Redesigning a minibinder against phosphopyruvate hydratase

The target is a eukaryotic phosphopyruvate hydratase, better known as the glycolytic enzyme enolase, and the chain used here may be only one domain of it. The surface that the binder covers is mixed. One part is greasy, built from the target's N-terminal segment and a nearby helix; another is a cluster of acidic side chains; a glycine-rich loop lies at the edge. The binder is a 63-residue minibinder with four strands and one helix.

Target sequence: MRLPVPCFNVINGGKHAGNVLPFQEFMIAPVKATSFTEALRMGAEVYAALKTIIKTKYGQDAVNVGDEGGFAPPIKHIDEPLPILMQAIEKAGHKDRFAICMDCAASEAYDADKKMYNMTFKNPEPTYVTGAQLQETYVKWASEYPIVSIEDPFNEDNFDEFTALTKALDGKAQIVGDDLTVTNVERVRVAIDQKCCNSLLLKINQIGSIT
Starting design: RRRRRIRVRLRPLDDGRARLTLAGRVFIVDPDNDADEKYREMLEVAREEFPDARLAIVFYWFE

Here is the predicted structure of the unmutated complex.
Amino acid sequence: MRLPVPCFNVINGGKHAGNVLPFQEFMIAPVKATSFTEALRMGAEVYAALKTIIKTKYGQDAVNVGDEGGFAPPIKHIDEPLPILMQAIEKAGHKDRFAICMDCAASEAYDADKKMYNMTFKNPEPTYVTGAQLQETYVKWASEYPIVSIEDPFNEDNFDEFTALTKALDGKAQIVGDDLTVTNVERVRVAIDQKCCNSLLLKINQIGSIT
Amino acid sequence: RRRRRIRVRLRPLDDGRARLTLAGRVFIVDPDNDADEKYREMLEVAREEFPDARLAIVFYWFE
Repeated sequence: MRLPVPCFNVINGGKHAGNVLPFQEFMIAPVKATSFTEALRMGAEVYAALKTIIKTKYGQDAVNVGDEGGFAPPIKHIDEPLPILMQAIEKAGHKDRFAICMDCAASEAYDADKKMYNMTFKNPEPTYVTGAQLQETYVKWASEYPIVSIEDPFNEDNFDEFTALTKALDGKAQIVGDDLTVTNVERVRVAIDQKCCNSLLLKINQIGSIT
Repeated sequence: RRRRRIRVRLRPLDDGRARLTLAGRVFIVDPDNDADEKYREMLEVAREEFPDARLAIVFYWFE
């Protein structure tokens, strides 16, 4: 029996974190590991390198682990976490051995009246982008970083945005519609018919397996 | 929403082992001895405790 590659949540944002980063979770998966022992070692080494990088960039207080685990550094822009993760992976000696998974939880940022996403919703000053602008960002990231899964990249009711991103990525990453399809057969049927996502939930075996 | 991911709390111990906690159950993983066996045991417990849940397991790192 093959064991799934563990996915480690290492950078937190979104509604429940004490920083302003709008996306909820950035995760790393040691896809080249051949055992859980090796996967844990690889994860620990990247986590330690990440701690050093965050401490250097944001100060000692930024490496305190909150109630949800992982780091919640005072990152202000959604463009910052991915380069930081790549730096940590390379510093730990694991270049090209990790994949990245994301949970954007984008419903939390969505303004239904404006039909836009407030990328600074935890600050008083809003920064609005459209779903099309977010799509451009996700496509760019998928071409530049080893991203294999993006969960809830858009508001849970915006099926057309999920469909457009799934098509634009053309299988480069899983698009996971967790909130989109929660406990609702009709929403699952719509997601299938419109090809809103190529995974209804994150399936770890599709990212990689430990042999 | 919470049922769609199985959350495992991960805490390194001073002696090089790791403490994994899933649904209140504790698994002590020794990377030099039984890590793969413990992971398999944890996955079996996860299936029993969350029969409707997906196998998307995320480790939350605590120090």

On the target, the greasy part includes L3, P4, F8, F36, L40 and Y47, the acidic part includes E25, D103, E151 and D178, and the loop runs from V65 to G70. In the starting design, arginines on the binder's first strand faced the acids, its helix lay over L3, P4 and F36, and its last strand ran beside target residues C7 and N9. No binding was measured at any point: both the structures and the effects described here are computed, the output of a structure prediction model.

The first variant carried D36S, A56Y and V58W. On the binder's helix, D36 packed against target L3, S35 and F36 and hydrogen-bonded to the backbone of F36 and T37. On the last strand, A56 sat against L202, and V58 against N9 and M27. The predicted effect was strongly negative, and the starting design remained the incumbent. The model no longer gave a placement that could be trusted, so there are no new contacts to read. Two much larger side chains in the last strand may have been hard to fit, but the three mutations cannot be separated.

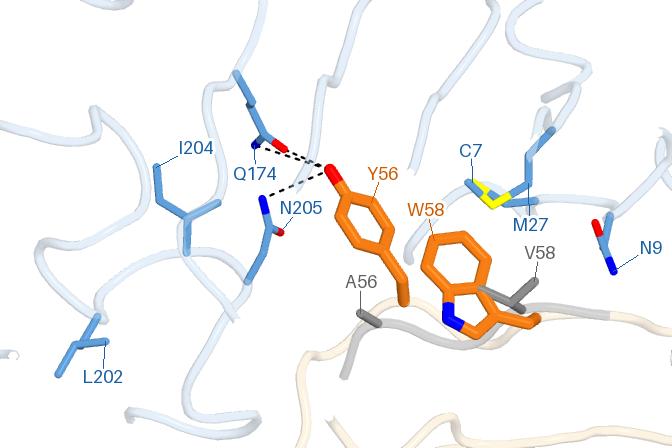
Close-up of V58W and A56Y, with the old side chains in gray, the new ones in orange and target residues including N9, M27 and L202 in blue. Throughout, dashed lines are the polar contacts of just the one model drawn; a bond that most other predictions lack is treated as absent in the text.

The next variant combined R54Y, W61F and F62V, all at the binder's C-terminal end. R54 packed on target L201. W61 packed on F8, G43, A44 and Y47 and shared a backbone hydrogen bond with G70, while F62 lay against D67, E68 and G69. Here the predicted effect was positive, and all three mutations were carried forward. Y54 now reached both L201 and K203, F61 kept the same four packing partners without the G70 hydrogen bond, and V62 made only light contact with D67 and G69. One plausible contribution is the removal of a positive charge near K203, though no variant tested that alone.

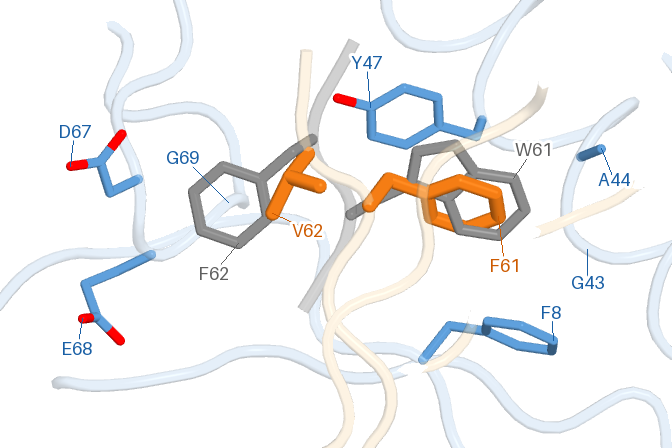
Close-up of W61F and F62V, with target residues F8, G43, A44, Y47, D67, E68 and G69.

Then came L43Y with V62S. Binder L43, on the helix, packed on target P4, and V62 touched the loop only lightly. The predicted effect was close to neutral, so the incumbent stood. Y43 packed on L3 as well as P4, while S62 had no lasting contact with the target. Elsewhere, Y39 lost its packing on P4. A little more contact in one place and a little less in others would fit a flat result.

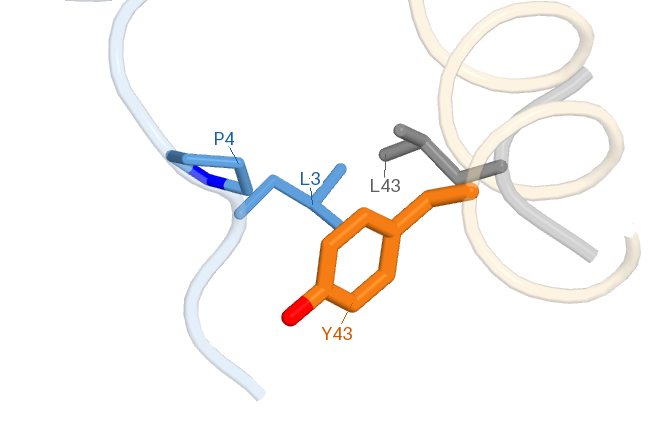
Close-up of L43Y, with target residues L3 and P4.

Two neighbors on the helix changed in the following variant, Y39H and R40Q. Y39 packed on target L3, P4 and F36, and its side chain hydrogen-bonded to the backbone of P4; R40 packed on L3. The model put the effect on the negative side, and neither mutation was kept. H39 still packed on L3 and F36 but had lost both its packing and its hydrogen bond at P4, and Q40 only grazed L3. The smaller, more polar histidine probably covers this greasy patch less well, although R40Q may share the blame.

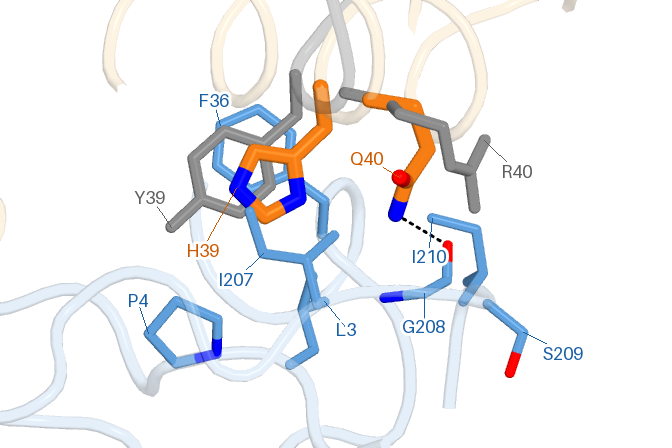
Close-up of Y39H and R40Q, with target residues including L3, P4, F36 and I210.

L20F and F61Y were tried together next. L20, on the second strand, packed on target F36, and F61 on F8, G43, A44 and Y47. A positive effect was predicted, and both mutations joined the incumbent. F20 reached L40 in addition to F36. Y61 kept F8 and Y47, and its side chain gained hydrogen bonds to the backbone of G43 and A44. The larger aromatic ring at position 20 probably covers more of the greasy surface, but the variant does not say which mutation mattered more.

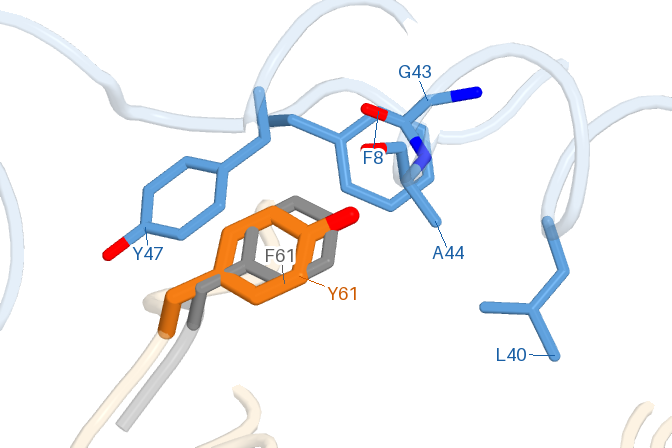
Close-up of F61Y, with target residues F8, L40, G43, A44 and Y47.

Another variant paired F20H with A56E. F20 packed on target F36 and L40; A56 packed on L202 and shared a backbone hydrogen bond with it. The predicted effect was negative, and by a wide margin, leaving the incumbent unchanged. The model offered no reliable placement. Both mutations put a more polar side chain against greasy target residues, which is a likely reason, with the two effects left entangled.

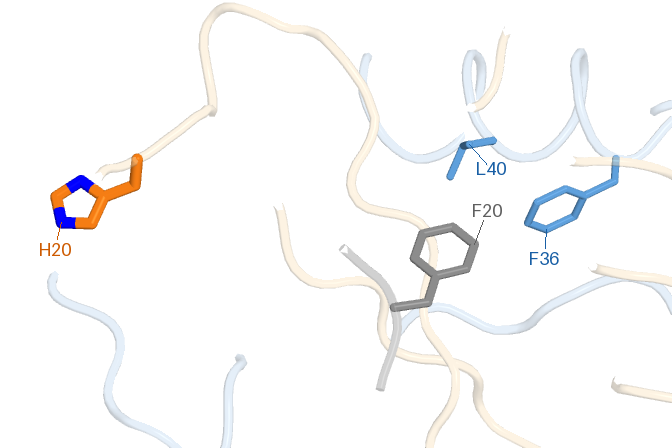
Close-up of F20H, the variant laid onto the earlier design's pose, with target residues F36 and L40.

R2I, A56G and Y61E followed. Binder R2 had no lasting contact, A56 held L202 as before, and Y61 packed on target F8 and Y47 while hydrogen-bonding to the backbone of G43 and A44. This variant, too, had a strongly negative predicted effect and was dropped. The binder settled in a different pose, in which I2 packed on I192 and L200, G56 only brushed P4, and E61 had no steady partner. A negative charge is a poor match for the greasy surroundings of position 61, but with three mutations and a shifted pose that remains an inference.

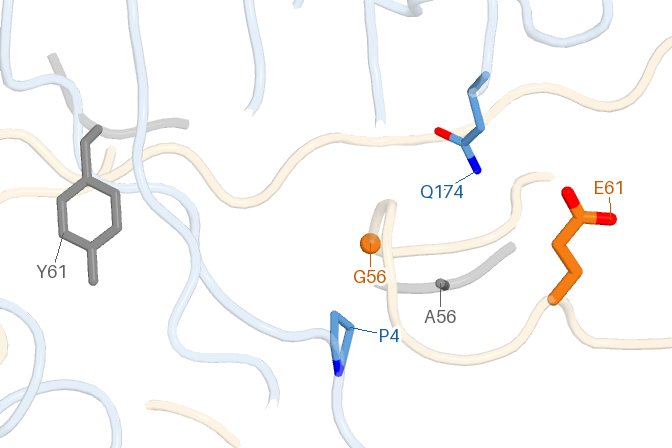
Close-up of Y61E and A56G, the old binder laid onto the new pose, with target residues P4 and Q174.

The next set was L55V, F59L and V62Q. L55 packed on target L201. F59 packed on P6, F8 and F36 and shared backbone hydrogen bonds with C7 and N9, and V62 lightly touched V65, G66, D67 and G69. The predicted effect was again strongly negative, and the incumbent stayed. L59 kept the backbone pairing and its packing on P6 and F8 but lost F36; V55 moved to I204, and Q62 held nothing. Leucine lacks the flat ring that met F36, yet the contacts alone do not account for so large a drop.

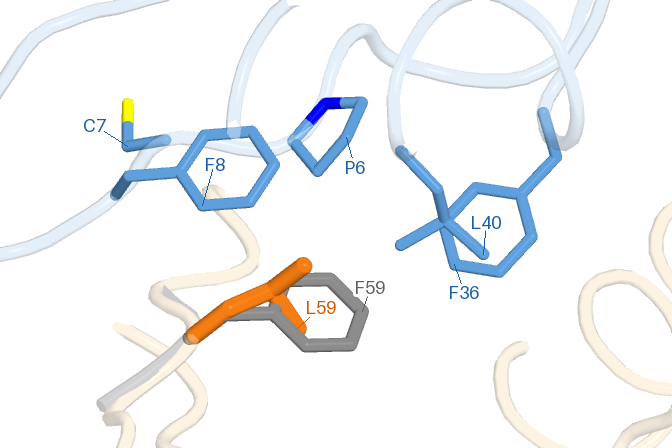
Close-up of F59L, with target residues P6, C7, F8, F36 and L40.

F20M and Y61E were then combined. F20 still packed on target F36 and L40, and Y61 still had F8, Y47 and the backbone of G43 and A44. A large negative effect was predicted, so neither mutation was adopted. No dependable placement came out of the model. Charge at position 61 is again a reasonable suspect, while the contribution of F20M is unknown.

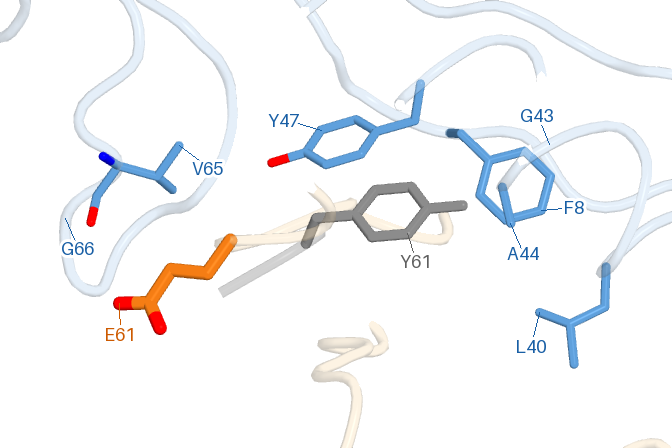
Close-up of Y61E, the variant laid onto the earlier design's pose, with target residues including F8, G43, A44 and Y47.

In the variant with Y54R and Y61L, position 54 went back to the arginine of the starting design. Y54 packed on target L201, and Y61 had the contacts just described. The predicted effect was negative, though not drastically so, and the incumbent held. R54 sat near K203, two positive charges close together, and L61 kept only Y47. Like charges at one site and a lost aromatic ring at the other could each contribute.

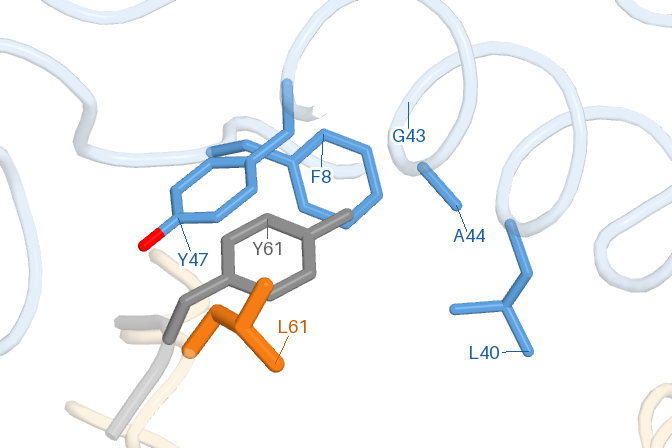
Close-up of Y61L, with target residues F8, L40, G43, A44 and Y47.

R4N, A56Q and V58K came next. R4 packed on target D178 and L201, with a salt bridge to D178 and a hydrogen bond to T181. A56 held L202, and V58 packed on C7, N9 and M27. This was another negative prediction, and the mutations were set aside. N4 barely met L201, and Q56 kept its packing on L202 without the backbone hydrogen bond. K58 formed salt bridges with E25, D103 and E151 but kept only M27 of its former packing. The new salt bridges evidently did not make up for the whole set of losses, which included the one from R4 to D178.

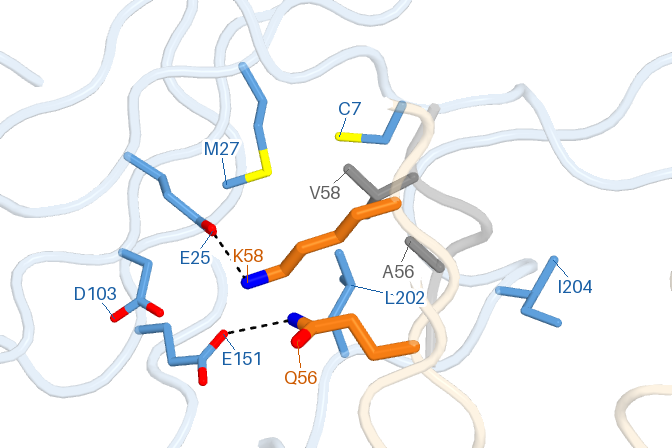
Close-up of V58K and A56Q, with target residues including E25, M27, D103, E151 and L202.

Y39I was paired with I57A. Y39 packed on target L3, F36 and I210 and hydrogen-bonded to the backbone of P4, and I57 shared a backbone hydrogen bond with C7. The predicted effect was strongly negative, and the incumbent did not change. The model gave no convincing placement. Isoleucine is greasy but cannot supply the tyrosine's side-chain hydrogen bond, which may be part of the reason; I57A may be another.

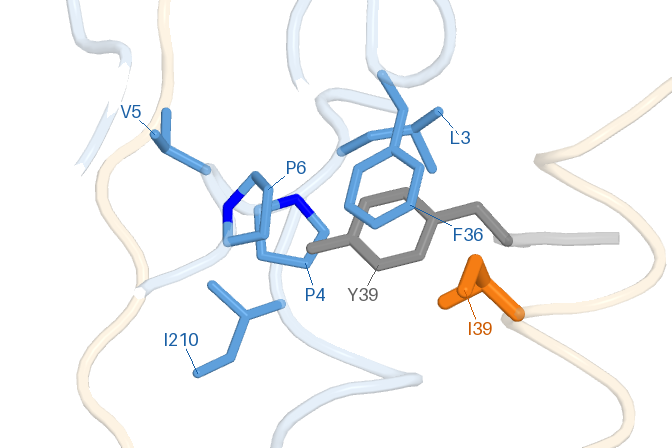
Close-up of Y39I, with target residues including L3, P4, F36 and I210.

V29M and Y39L were tested together. V29 made only slight contact with target L40, while Y39 had the same partners as before. Once more the predicted effect was negative and large, and both mutations were discarded. The placement was again too uncertain to interpret. Leucine shares isoleucine's inability to hydrogen-bond through its side chain, so the same explanation is possible here.

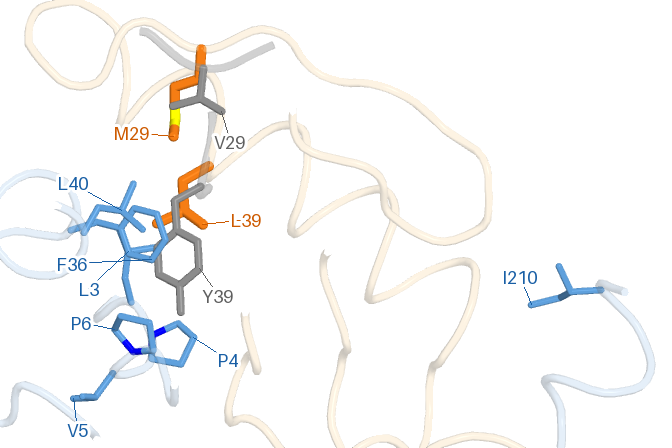
Close-up of Y39L and V29M, with target residues including L3, P4, F36, L40 and I210.

The following variant held L43V, Y60D and Y61F. Binder L43 packed on target L3 and P4. Y60 packed on N9 and E25 and hydrogen-bonded to E25, and Y61 had its packing on F8 and Y47 plus the hydrogen bonds to G43 and A44. The model predicted a positive effect, and all three mutations were carried forward. V43 kept both partners, D60 hydrogen-bonded to N9, and F61 packed on F8, A44 and Y47. Contacts were lost overall, so they do not explain the gain.

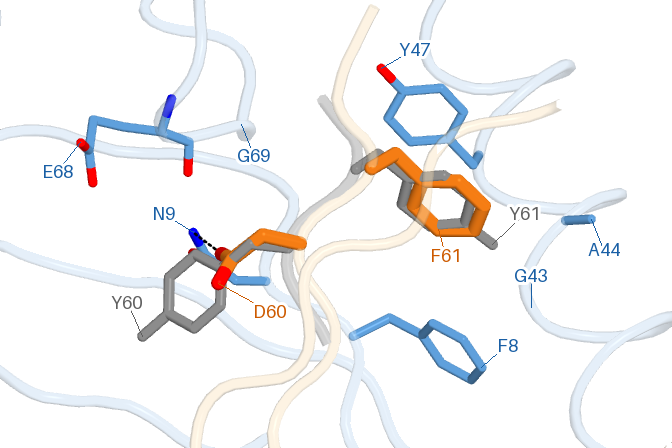
Close-up of Y61F and Y60D, with target residues including F8, N9, A44 and Y47.

R3L and A18Y, on the binder's first two strands, were next. Neither R3 nor A18 had a lasting contact with the target. The predicted effect was positive, and both mutations entered the incumbent. The binder's new L3 packed on target V176, and Y18 packed on L40. Nearby, binder R2 hydrogen-bonded to T181, R5 to S149, and R47 to the backbone of the target's own R2. Two idle positions had found greasy partners, which probably helped.

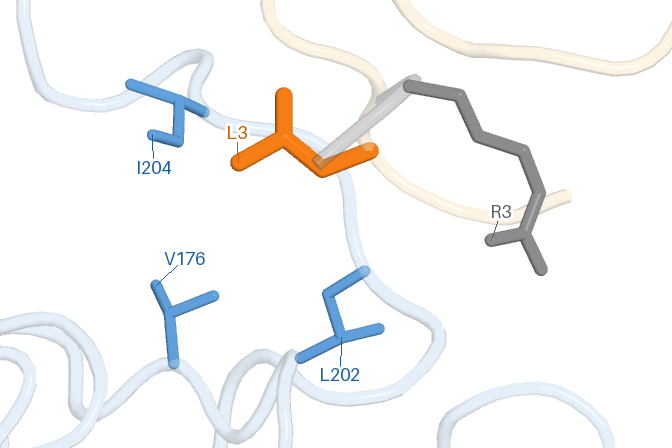
Close-up of R3L, the old binder laid onto the new pose, with target residues V176, L202 and I204.

The variant after that brought R9N, Y39L and R47Q. The side chain of R9 hydrogen-bonded to the backbone of target D67, Y39 had its usual partners, and R47 held the backbone of target R2. A strongly negative effect was predicted, and the incumbent was retained. N9 and Q47 made only faint contact, with D67 and M1. L39 packed on L3 and F36 but lost I210 and the hydrogen bond to P4. Binder R2 also let go of D178 and T181. Shorter, uncharged side chains and the missing tyrosine could all have contributed.

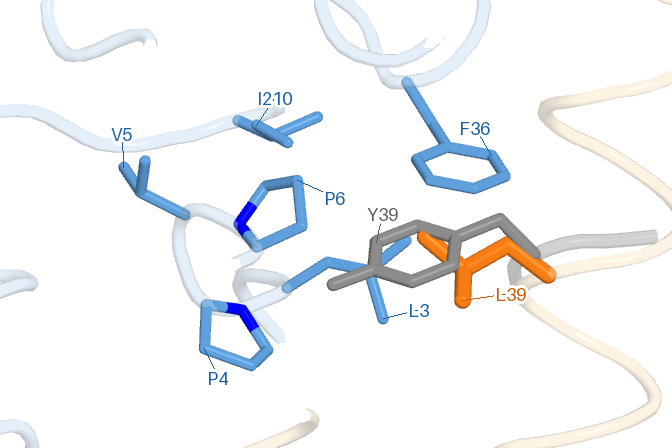
Close-up of Y39L, with target residues including L3, P4, F36 and I210.

The best design overall was therefore the incumbent carrying R3L and A18Y. It differs from the start by R3L, A18Y, L20F, L43V, R54Y, Y60D, W61F and F62V, and its predicted effect relative to the start was strongly positive.

Final design: RRLRRIRVRLRPLDDGRYRFTLAGRVFIVDPDNDADEKYREMVEVAREEFPDAYLAIVFDFVE

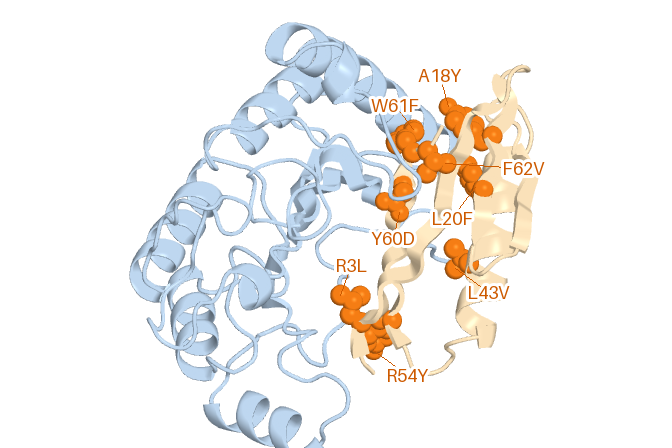
The whole final complex, with the target in pale blue, the binder in pale orange and the side chains that differ from the start as orange spheres.

For this target, the predictions favor a binder that sets aromatic side chains against the greasy patch. Y39 looks most important: histidine, isoleucine and leucine there all came with negative effects, though always beside other mutations. Position 61 wants an aromatic ring over F8 and Y47. Phenylalanine and tyrosine both appeared in improved variants, whereas leucine and, more severely, glutamate appeared in failures. Phenylalanine suits position 20, facing F36 and L40, and position 59, beside P6, F8 and F36. Position 43 is more forgiving, since leucine, valine and tyrosine all kept contact with P4.

The acidic side calls for arginines, with binder R2, R5 and R7 pairing with D178, E151 and E25 in the final model. Near K203, tyrosine at position 54 seems a better choice than arginine. Small A56 and V58 are best left alone, as every replacement tried there came in a variant with a negative prediction. What to avoid, above all, is a charged or strongly polar side chain facing the greasy patch. Because the mutations were always made in groups, each of these lessons is a lead to test singly, not a settled rule.